# Side-chain changes at the interface of a minibinder and a phage gp6-like connector protein

The target is a phage gp6-like head-tail connector protein from Neisseriales, and the sequence used here may represent one domain of it. The binding site consists mostly of β-strands, with smaller contributions from a helix and a loop. The binder is a 63-residue minibinder of three helices.

Target sequence: MPAVVTQRSAAAVLTLGEIKQQCRIDPDITDEDVLLAQIERAAVKSAEARIGGPVLDAVCTDTLDAWPSLPWLHLGIAGAREVTGVTVRQAGQRQPVALSAFHVAADGRLLCLKPRNGWPPVDREPGAIEISYLAGFGASPDAVPDDLRQWLRFRVATLYAYREEISSGNAVELPGCVVDSLISHYRPDGVAL

Starting design: GPLDPEERLRRLPAWVLEATARRYESYGIDPEQVFPPGGFETPAQRAVYERALARAAERRRRR

Predicted structure:
């Protein structure tokens, strides 16, 4: 069952000023601004892989071939908050399903979808079902929890410290992940990412 | 308490509504089938719906 982020917020989680502060770079020096922005994006993506979902709000899509036999379904991306649409292949066409056909409830960091009157009819074929939803901690960097924000600061500093080894193509194992325990609790079982 | 699903759509950020509208359009689903006709909380959300309606009207004129 593929689950993908289909649209992301364009905002950075950490500003260049915050990154420069963490890395002890003079804020007036801009020579490495492009590199620092790339490092921030890499740090955020690394956090997302560990927590199983987006940090800032994103639109996500789960694709299924068929409904499960159980009368509930966990969406595959952690941090999901609102279902925005459900479509199914039916009678040779993709049809919207009214959101009122479902009950939606959180189960930890995963969103659980339950049919009110059994699963809607669907043609049996690959990708027959699409469920779109909003996931993330919020639209603004201020919504990011402090422990996750601190992990991102450590990650950025680490990537910056090893930037020459990484950019030269040398095989380098980054320093150990003691700080990874700061955010391991965000990753639920059964997440698709 | 439980919110009506249409009320939940009215509360979504405008960019999420835009992404949602574009996804439905890719399948040929008109916005009237999936969005409430009014009651959006902000002008930005209403503008998304009105633009989606305009695009649907243009598609119907072309077939």
């Amino acid at each position: 069952m593929p689950a993908v982020v289909t649209q992301r917020s364009a905002a950075a989680v950490l500003t260049l000023g915050e990154i420069k502060q963490q890395c002890r770079i003079d804020p007036d020096i801009t020579d490495e601004d492009v590199l620092l922005a790339q490092i921030e994006r890499a740090a955020v993506k690394s956090a997302e892989a560990r927590i199983g979902g987006p940090v800032l709000d994103a639109v996500c899509t789960d694709t299924l071939d068929a409904w499960p036999s159980l009368p509930w379904l966990h969406l595959g991306i952690a941090g999901a908050r609102e279902v925005t649409g459900v479509t199914v292949r039916q009678a040779g066409q993709r049809q919207p399903v009214a959101l009122s056909a479902f009950h939606v409830a959180a189960d930890g960091r995963l969103l659980c979808l339950k049919p009110r009157n059994g699963w809607p009819p669907v043609d049996r074929e690959p990708g027959a079902i699409e469920i779109s939803y909003l996931a993330g901690f919020g639209a603004s960097p201020d919504a990011v929890p402090d422990d996750l924000r601190q992990w991102l600061r450590f990650r950025v500093a680490t990537l910056y410290a090893y930037r020459e080894e990484i950019s030269s193509g040398n095989a380098v194992e980054l320093p150990g992940c003691v700080v990874d325990s700061l955010i391991s609790h965000y990753r639920p079982d059964g997440v698709a990412l | 308490g439980p919110l009506d699903p249409e009320e939940r759509l009215r509360r979504l950020p405008a960019w999420v509504l835009e992404a949602t509208a574009r996804r439905y359009e890719s399948y040929g689903i008109d916005p009237e089938q999936v969005f409430p006709p009014g009651g959006f909380e902000t002008p930005a959300q209403r503008a998304v719906y009105e633009r989606a309606l305009a695009r649907a009207a243009e598609r119907r004129r072309r077939r």

None of these binders has been made or assayed, and all structures and binding outcomes are computed. Each variant is built on the working design, the best found up to that point, and compared with it.

## Helix 2 beside target Gln7 and Val59

The first variant combines A19V, A44E and E58A, and its predicted binding looks essentially unchanged. Ala19, in binder helix 2, only grazes target Gln7 and Val59, whereas the larger, branched valine packs against both. Binder positions 44 and 58, in helix 3, make no lasting contact before or after. The added packing brings no net benefit in this combination, and the changes are set aside.

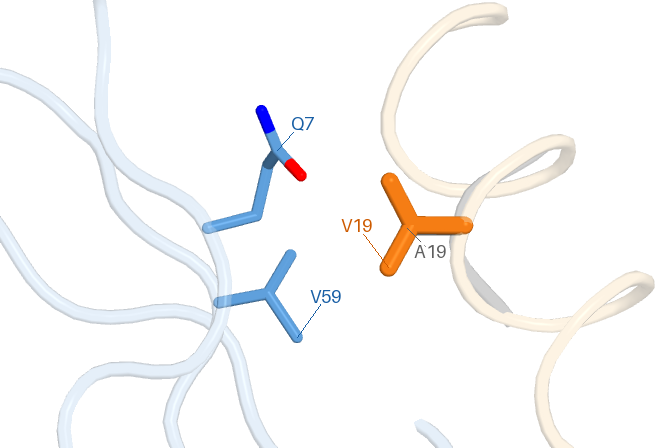
A19V beside target Gln7 and Val59, with the old side chain in gray, the new one in orange and target residues in blue. Dashes in these pictures mark polar contacts in a single prediction; only those that persist from model to model count as bonds in the text.

For D4S, A19V and R63Q together, the prediction is a gain in affinity. Val19 again packs against target Gln7 and Val59, while binder positions 4 and 63, near the chain ends, stay off the target. Elsewhere, binder Tyr24 acquires a hydrogen bond to the backbone of target Thr84. Since A19V also appears in the preceding variant, the gain cannot be assigned to valine alone. All three changes enter the working design.

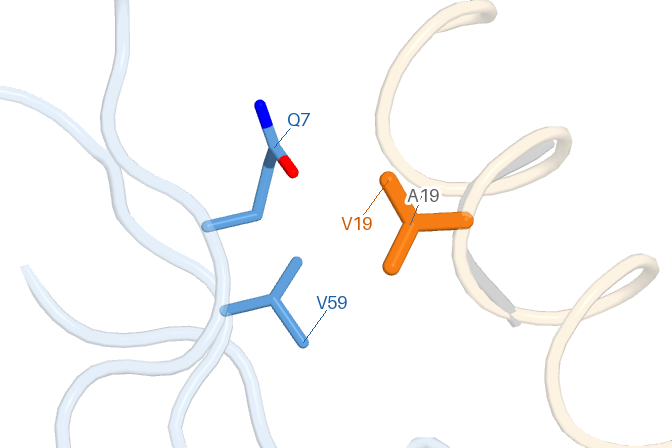
A19V with target Gln7 and Val59.

## The surface from target Thr84 to Pro96 and its surroundings

Judged against this working design, the variant with I29F and Q33M has a far looser predicted hold. Both positions lie in the loop after binder helix 2. Ile29 rests on target Pro96, and phenylalanine extends across Arg94 and Gln95 as well. Methionine packs against the same proline, which binder Gln33 only brushes. Binder Arg23 also gains contacts with target Thr61 and Ser132, but binder Val16, Tyr24 and Val34 lose their packing on target Val59, Thr87 and Pro96, respectively. The bulkier loop may shift the binder at the expense of its existing fit, and it is not retained.

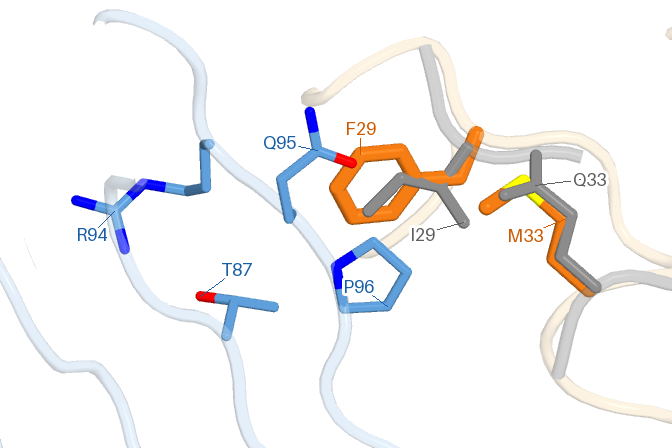
I29F and Q33M with target Thr87, Arg94, Gln95 and Pro96.

The combination of L12K, T20Y and Y27R looks like a large step backward in predicted binding. In the working design, binder Leu12, in the loop before helix 2, packs against target Glu82 and Thr84. Within that helix, Thr20 grazes target Thr84, and Tyr27 lies against target Arg94 and Glu130, hydrogen bonding to the latter. The variant cannot be placed reliably on the target, so its contacts are unknown. Charging a nonpolar packing position, crowding position 20 and setting arginine beside target Arg94 are all plausible causes.

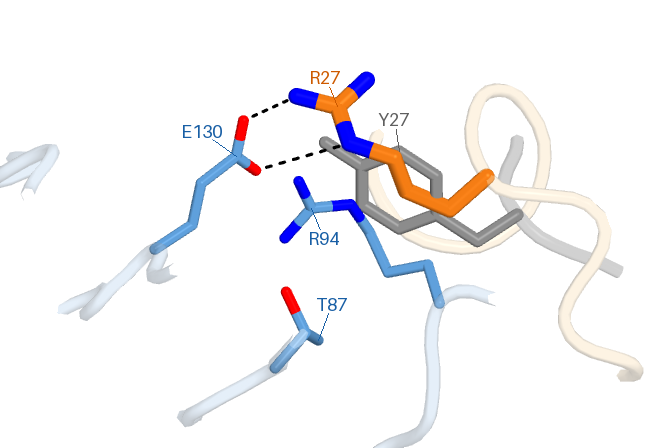
Y27R with target Thr87, Arg94 and Glu130.

With E6S and Y27W, the calculation points to a large loss of affinity. Serine gives up the marginal contact that Glu6, in binder helix 1, makes with target Leu99 and Ser100. Trp27 still packs against target Arg94 but loses both the packing and the hydrogen bond with Glu130. The larger ring may fit this charged patch poorly, although its effect is not separated from that of E6S. Neither change is kept.

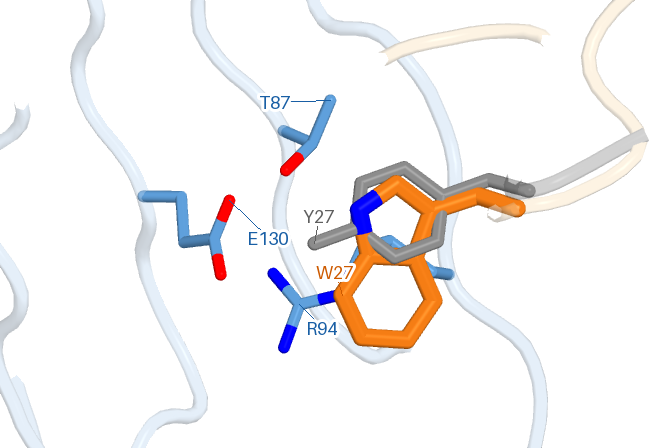
Y27W with target Thr87, Arg94 and Glu130.

Relative to the working design, P13N, Y24F and Q33N give a much weaker modelled grip. Phe24, in binder helix 2, packs against target Gly85 and Thr87 but lacks the hydroxyl through which tyrosine bonds to the Thr84 backbone. In the binder's loops, Asn13 brushes target Asp57 and Ala139 where proline made no steady contact, and Asn33, like glutamine, scarcely reaches target Pro96. Binder Val34 loses its packing on that proline. The missing hydroxyl may contribute, as may the loss of a proline that restrains the backbone before helix 2.

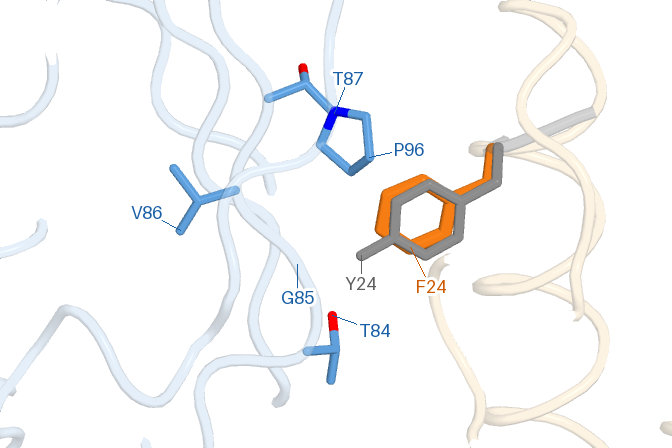
Y24F with target Thr84, Gly85, Val86, Thr87 and Pro96.

The variant carrying L12I and Y24W appears to be a setback for predicted binding. Binder Ile12 preserves the packing of leucine against target Glu82 and Thr84. Binder Trp24 lies against target Thr84 and Gly85, giving up the backbone hydrogen bond and the contact with Thr87. Position 24 is therefore the likelier cause, and both aromatic replacements suggest that tyrosine suits this strand, though neither is tested alone. The working design stands.

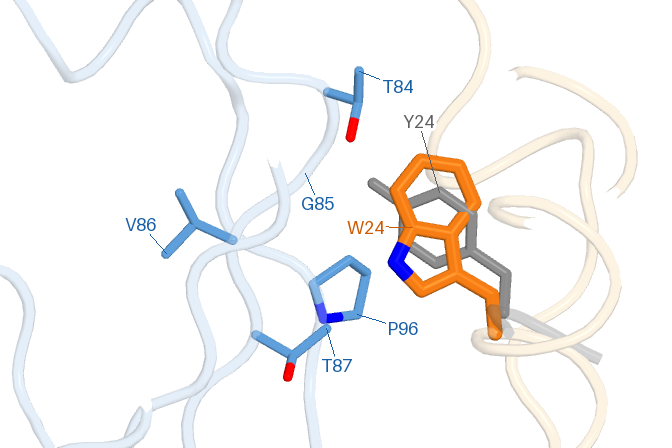
Y24W with target Thr84, Gly85, Val86, Thr87 and Pro96.

The computed result for W15F, T20I and I29A is a steep fall in affinity. Trp15, in binder helix 2, ordinarily covers target Gln7, Asp57, Ala58 and Val59. Binder Thr20 lightly touches target Thr84, and binder Ile29 rests on target Pro96. No dependable bound arrangement emerges for the variant. Shrinking two separate packing residues could leave too little nonpolar surface to seat the binder, but the branched isoleucine at position 20 may also interfere.

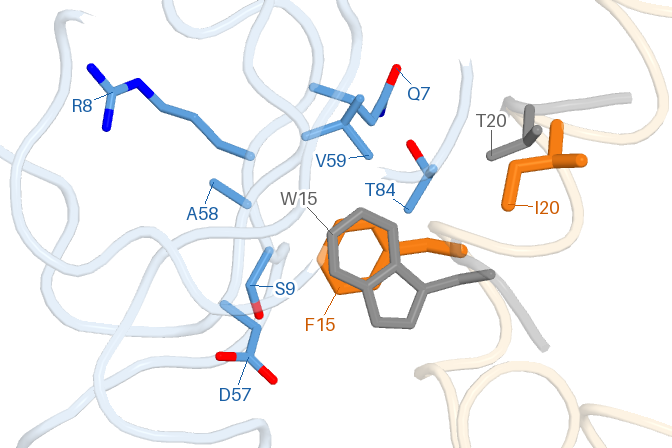
W15F and T20I with target Gln7, Asp57, Ala58, Val59 and Thr84.

## Binder positions outside the contact surface

Compared with the working design, the G38R and R46Q variant is predicted to hold the target more firmly. Neither binder position 38, in a loop, nor position 46, in helix 3, makes a steady target contact in either form. Binder Pro5 gains packing on target Ser100, while binder Leu9 loses its contact with target Thr84 and binder Tyr24 loses its hydrogen bond to that residue. These contacts do not explain the gain, but they suggest that the Tyr24 bond is dispensable. Both changes are carried forward.

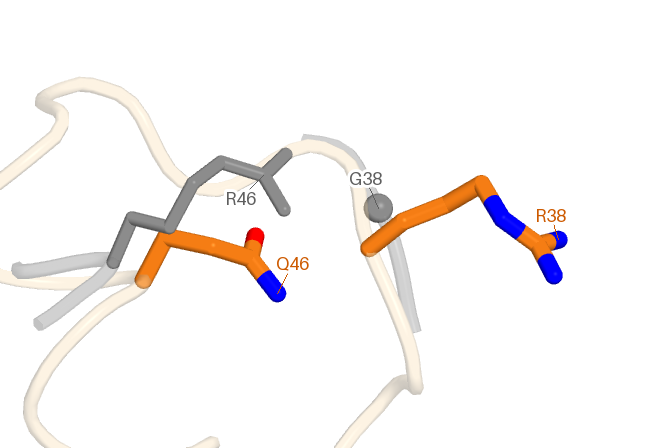
G38R and R46Q, with no target residue close enough to be drawn.

## Helices 1 and 2 across the target strands

Taken together, P5L, L9F and Y27D look like an improvement in predicted binding. In binder helix 1, Pro5 contacts target Leu99 and Ser100, whereas the longer leucine reaches from Leu99 to Phe102, His103 and Val104. Phe9 keeps the contact of Leu9 with target Leu99 and also spans to Thr84. Binder Arg8 gains a hydrogen bond to the backbone of target Arg81. Binder Trp15 and Val16 both pick up target Leu134, although Trp15 leaves Gln7.

Binder Asp27 stays against target Arg94, but replaces the hydrogen bond to Glu130 with a nearby like charge. The wider hydrophobic packing of helix 1 is thus the more plausible source of the gain, and aspartate may simply be tolerated. All three changes join the working design.

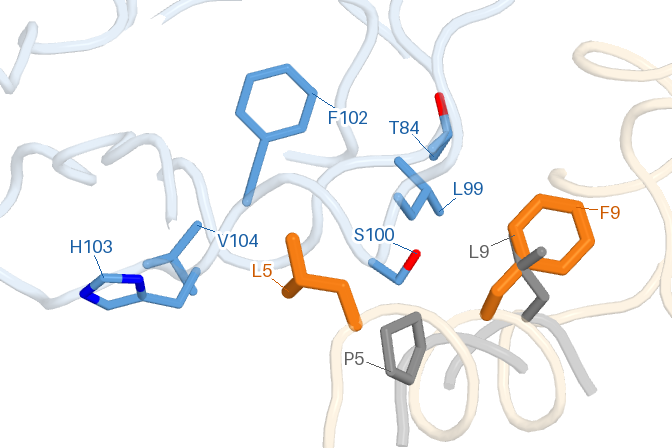
P5L and L9F with target Thr84, Leu99, Phe102, His103 and Val104.

For P13A, R23E and Q33F, the model indicates a large loss of affinity. Arg23, in binder helix 2, packs against and hydrogen bonds to target Thr61 in the working design, and forms a salt bridge with Glu130. Binder Pro13 has no steady contact, and binder Gln33 only skims target Pro96. The variant's position on the target is uncertain. Charge reversal is a likely cause, since Glu23 would join binder Asp27 near the acidic target Glu130, though the two loop changes may contribute.

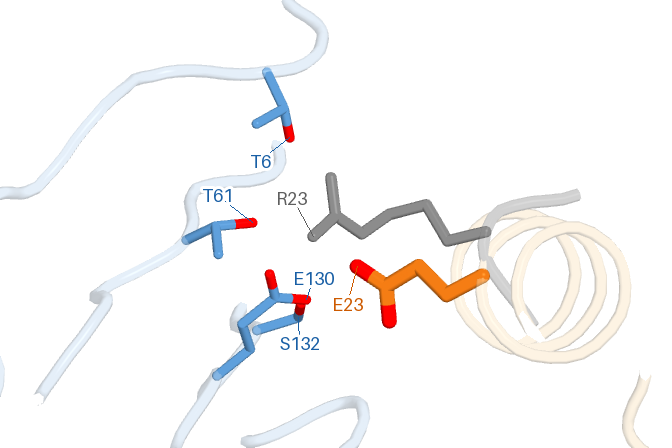
R23E, laid onto the earlier design's pose, with target Thr6, Thr61, Glu130 and Ser132.

Measured against the working design, the computed hold of the L5P, W15E and E58R variant is far weaker. Binder Pro5 retreats to target Leu99 and Ser100, leaving Phe102, His103 and Val104. Binder Glu15 retains none of the tryptophan's packing on target Asp57, Ala58, Val59 and Leu134, and binder position 58 remains off the target. Binder Arg8 also loses its backbone hydrogen bond, and Phe9 its packing. Because earlier working designs accommodate Pro5, the size of the loss may owe more to placing a carboxylate at a largely nonpolar patch bordered by Asp57.

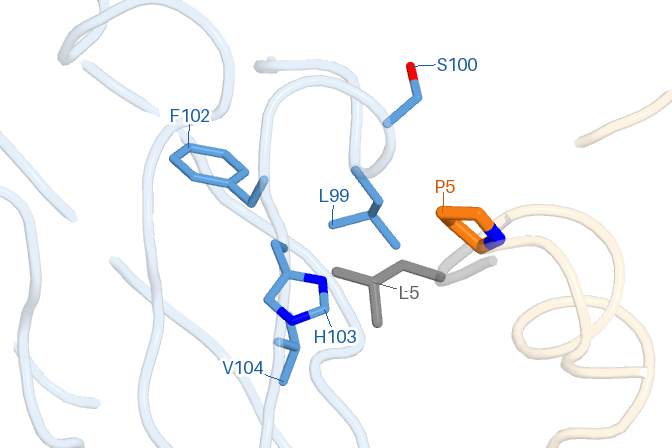
L5P with target Leu99, Ser100, Phe102, His103 and Val104.

The set R8F, R23M and D27S looks like a major regression in predicted binding. Arg8, in binder helix 1, normally packs against target Glu82, forms a salt bridge with it and bonds to the Arg81 backbone. Binder Arg23 engages target Thr61 and Glu130, and binder Asp27 rests on target Arg94. The variant yields no trustworthy complex. Phenylalanine and methionine can supply neither salt bridge, which suggests that nonpolar bulk is a poor substitute opposite these glutamates, although D27S is not assessed separately.

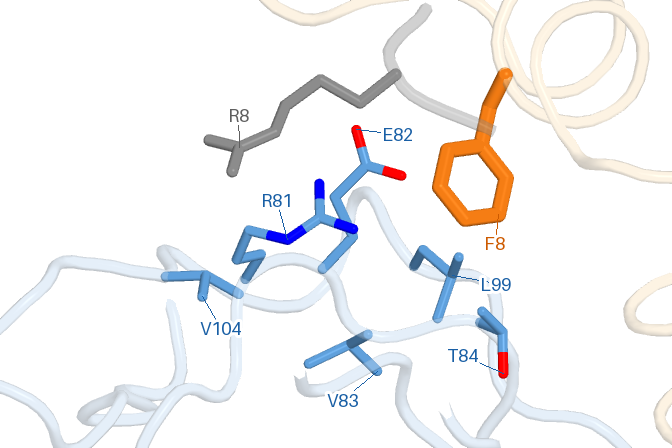
R8F with target Arg81, Glu82, Val83, Thr84, Leu99 and Val104.

A drop in affinity is predicted for L5I with V16I. Binder Ile5 touches only target Leu99, losing the reach of leucine to Phe102, His103 and Val104. Ile16, in binder helix 2, keeps target Leu134 but loses Val59. Binder Phe9 also leaves target Thr84, and binder Trp15 leaves target Ala58 and Leu134. Since both changes preserve hydrophobicity, side-chain shape probably matters here. Neither is adopted.

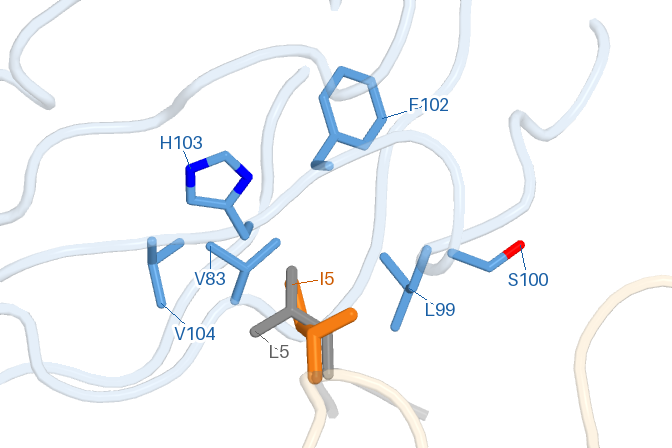
L5I with target Leu99, Ser100, Phe102, His103 and Val104.

Set beside the working design, the L5W and D27E variant has a much looser predicted hold. Binder Trp5 packs against target Val83, Leu99, Ser100, Phe102 and Val104, and hydrogen bonds to the backbone of Leu99 and Phe102. Binder Glu27, like aspartate, lies against target Arg94 and near Glu130. Binder Trp15 regains target Gln7, but binder Phe9 loses target Thr84 and Leu99, and binder Arg8 loses its bond to target Arg81. The indole may secure its own contacts by displacing the rest of helix 1, while the longer acid could worsen repulsion with Glu130.

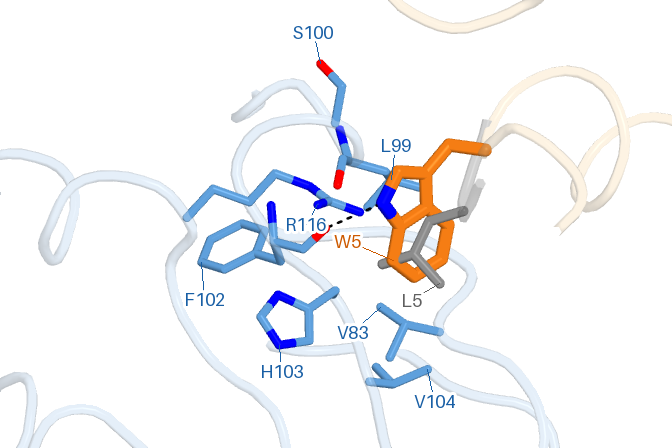
L5W with target Val83, Leu99, Ser100, Phe102, His103 and Val104.

## What the target asks of a binder

The best design carries D4S, P5L, L9F, A19V, Y27D, G38R, R46Q and R63Q. It is predicted to bind far better than the starting design, and its interface is modelled with confidence.

Final design: GPLSLEERFRRLPAWVLEVTARRYESDGIDPEQVFPPRGFETPAQQAVYERALARAAERRRRQ

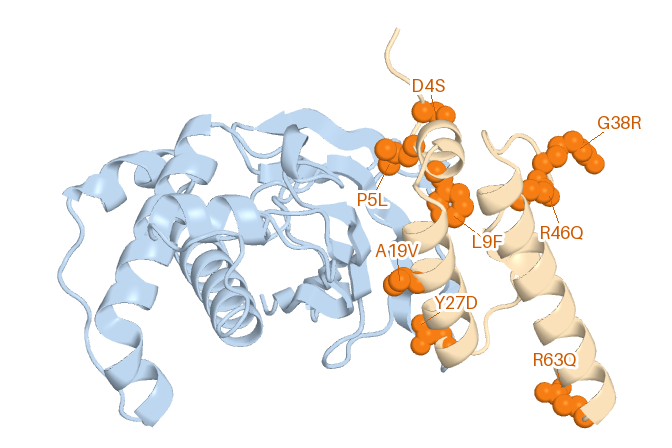
The whole final complex, with the target in pale blue, the binder in pale orange and side chains that differ from the start as orange spheres.

Since every variant combines changes, preferences at individual positions remain inferences. In binder helix 1, the predictions favor leucine at position 5, reaching target Leu99 and Phe102 to Val104, and phenylalanine at position 9, spanning target Thr84 and Leu99. In helix 2 they favor Trp15, Val16 and Val19 over the patch formed by target Val59 and its neighbors, and Tyr24 against target Thr87. Aliphatic side chains at binder position 12, on target Glu82 and Thr84, and at positions 29 and 34, on target Pro96, complete the packing.

The favored charged contacts are binder Arg8 with target Glu82 and binder Arg23 with target Glu130. Aspartate is accommodated at binder position 27, beside target Arg94, although it is not shown to be better than tyrosine.

The predictions argue against removing either of those arginines, placing charge at binder positions 12 or 15, or shrinking Trp15 and Ile29. They also disfavor tryptophan at binder positions 5, 24 and 27, and added bulk around target Pro96, since a larger side chain can gain contacts of its own while its neighbors lose theirs.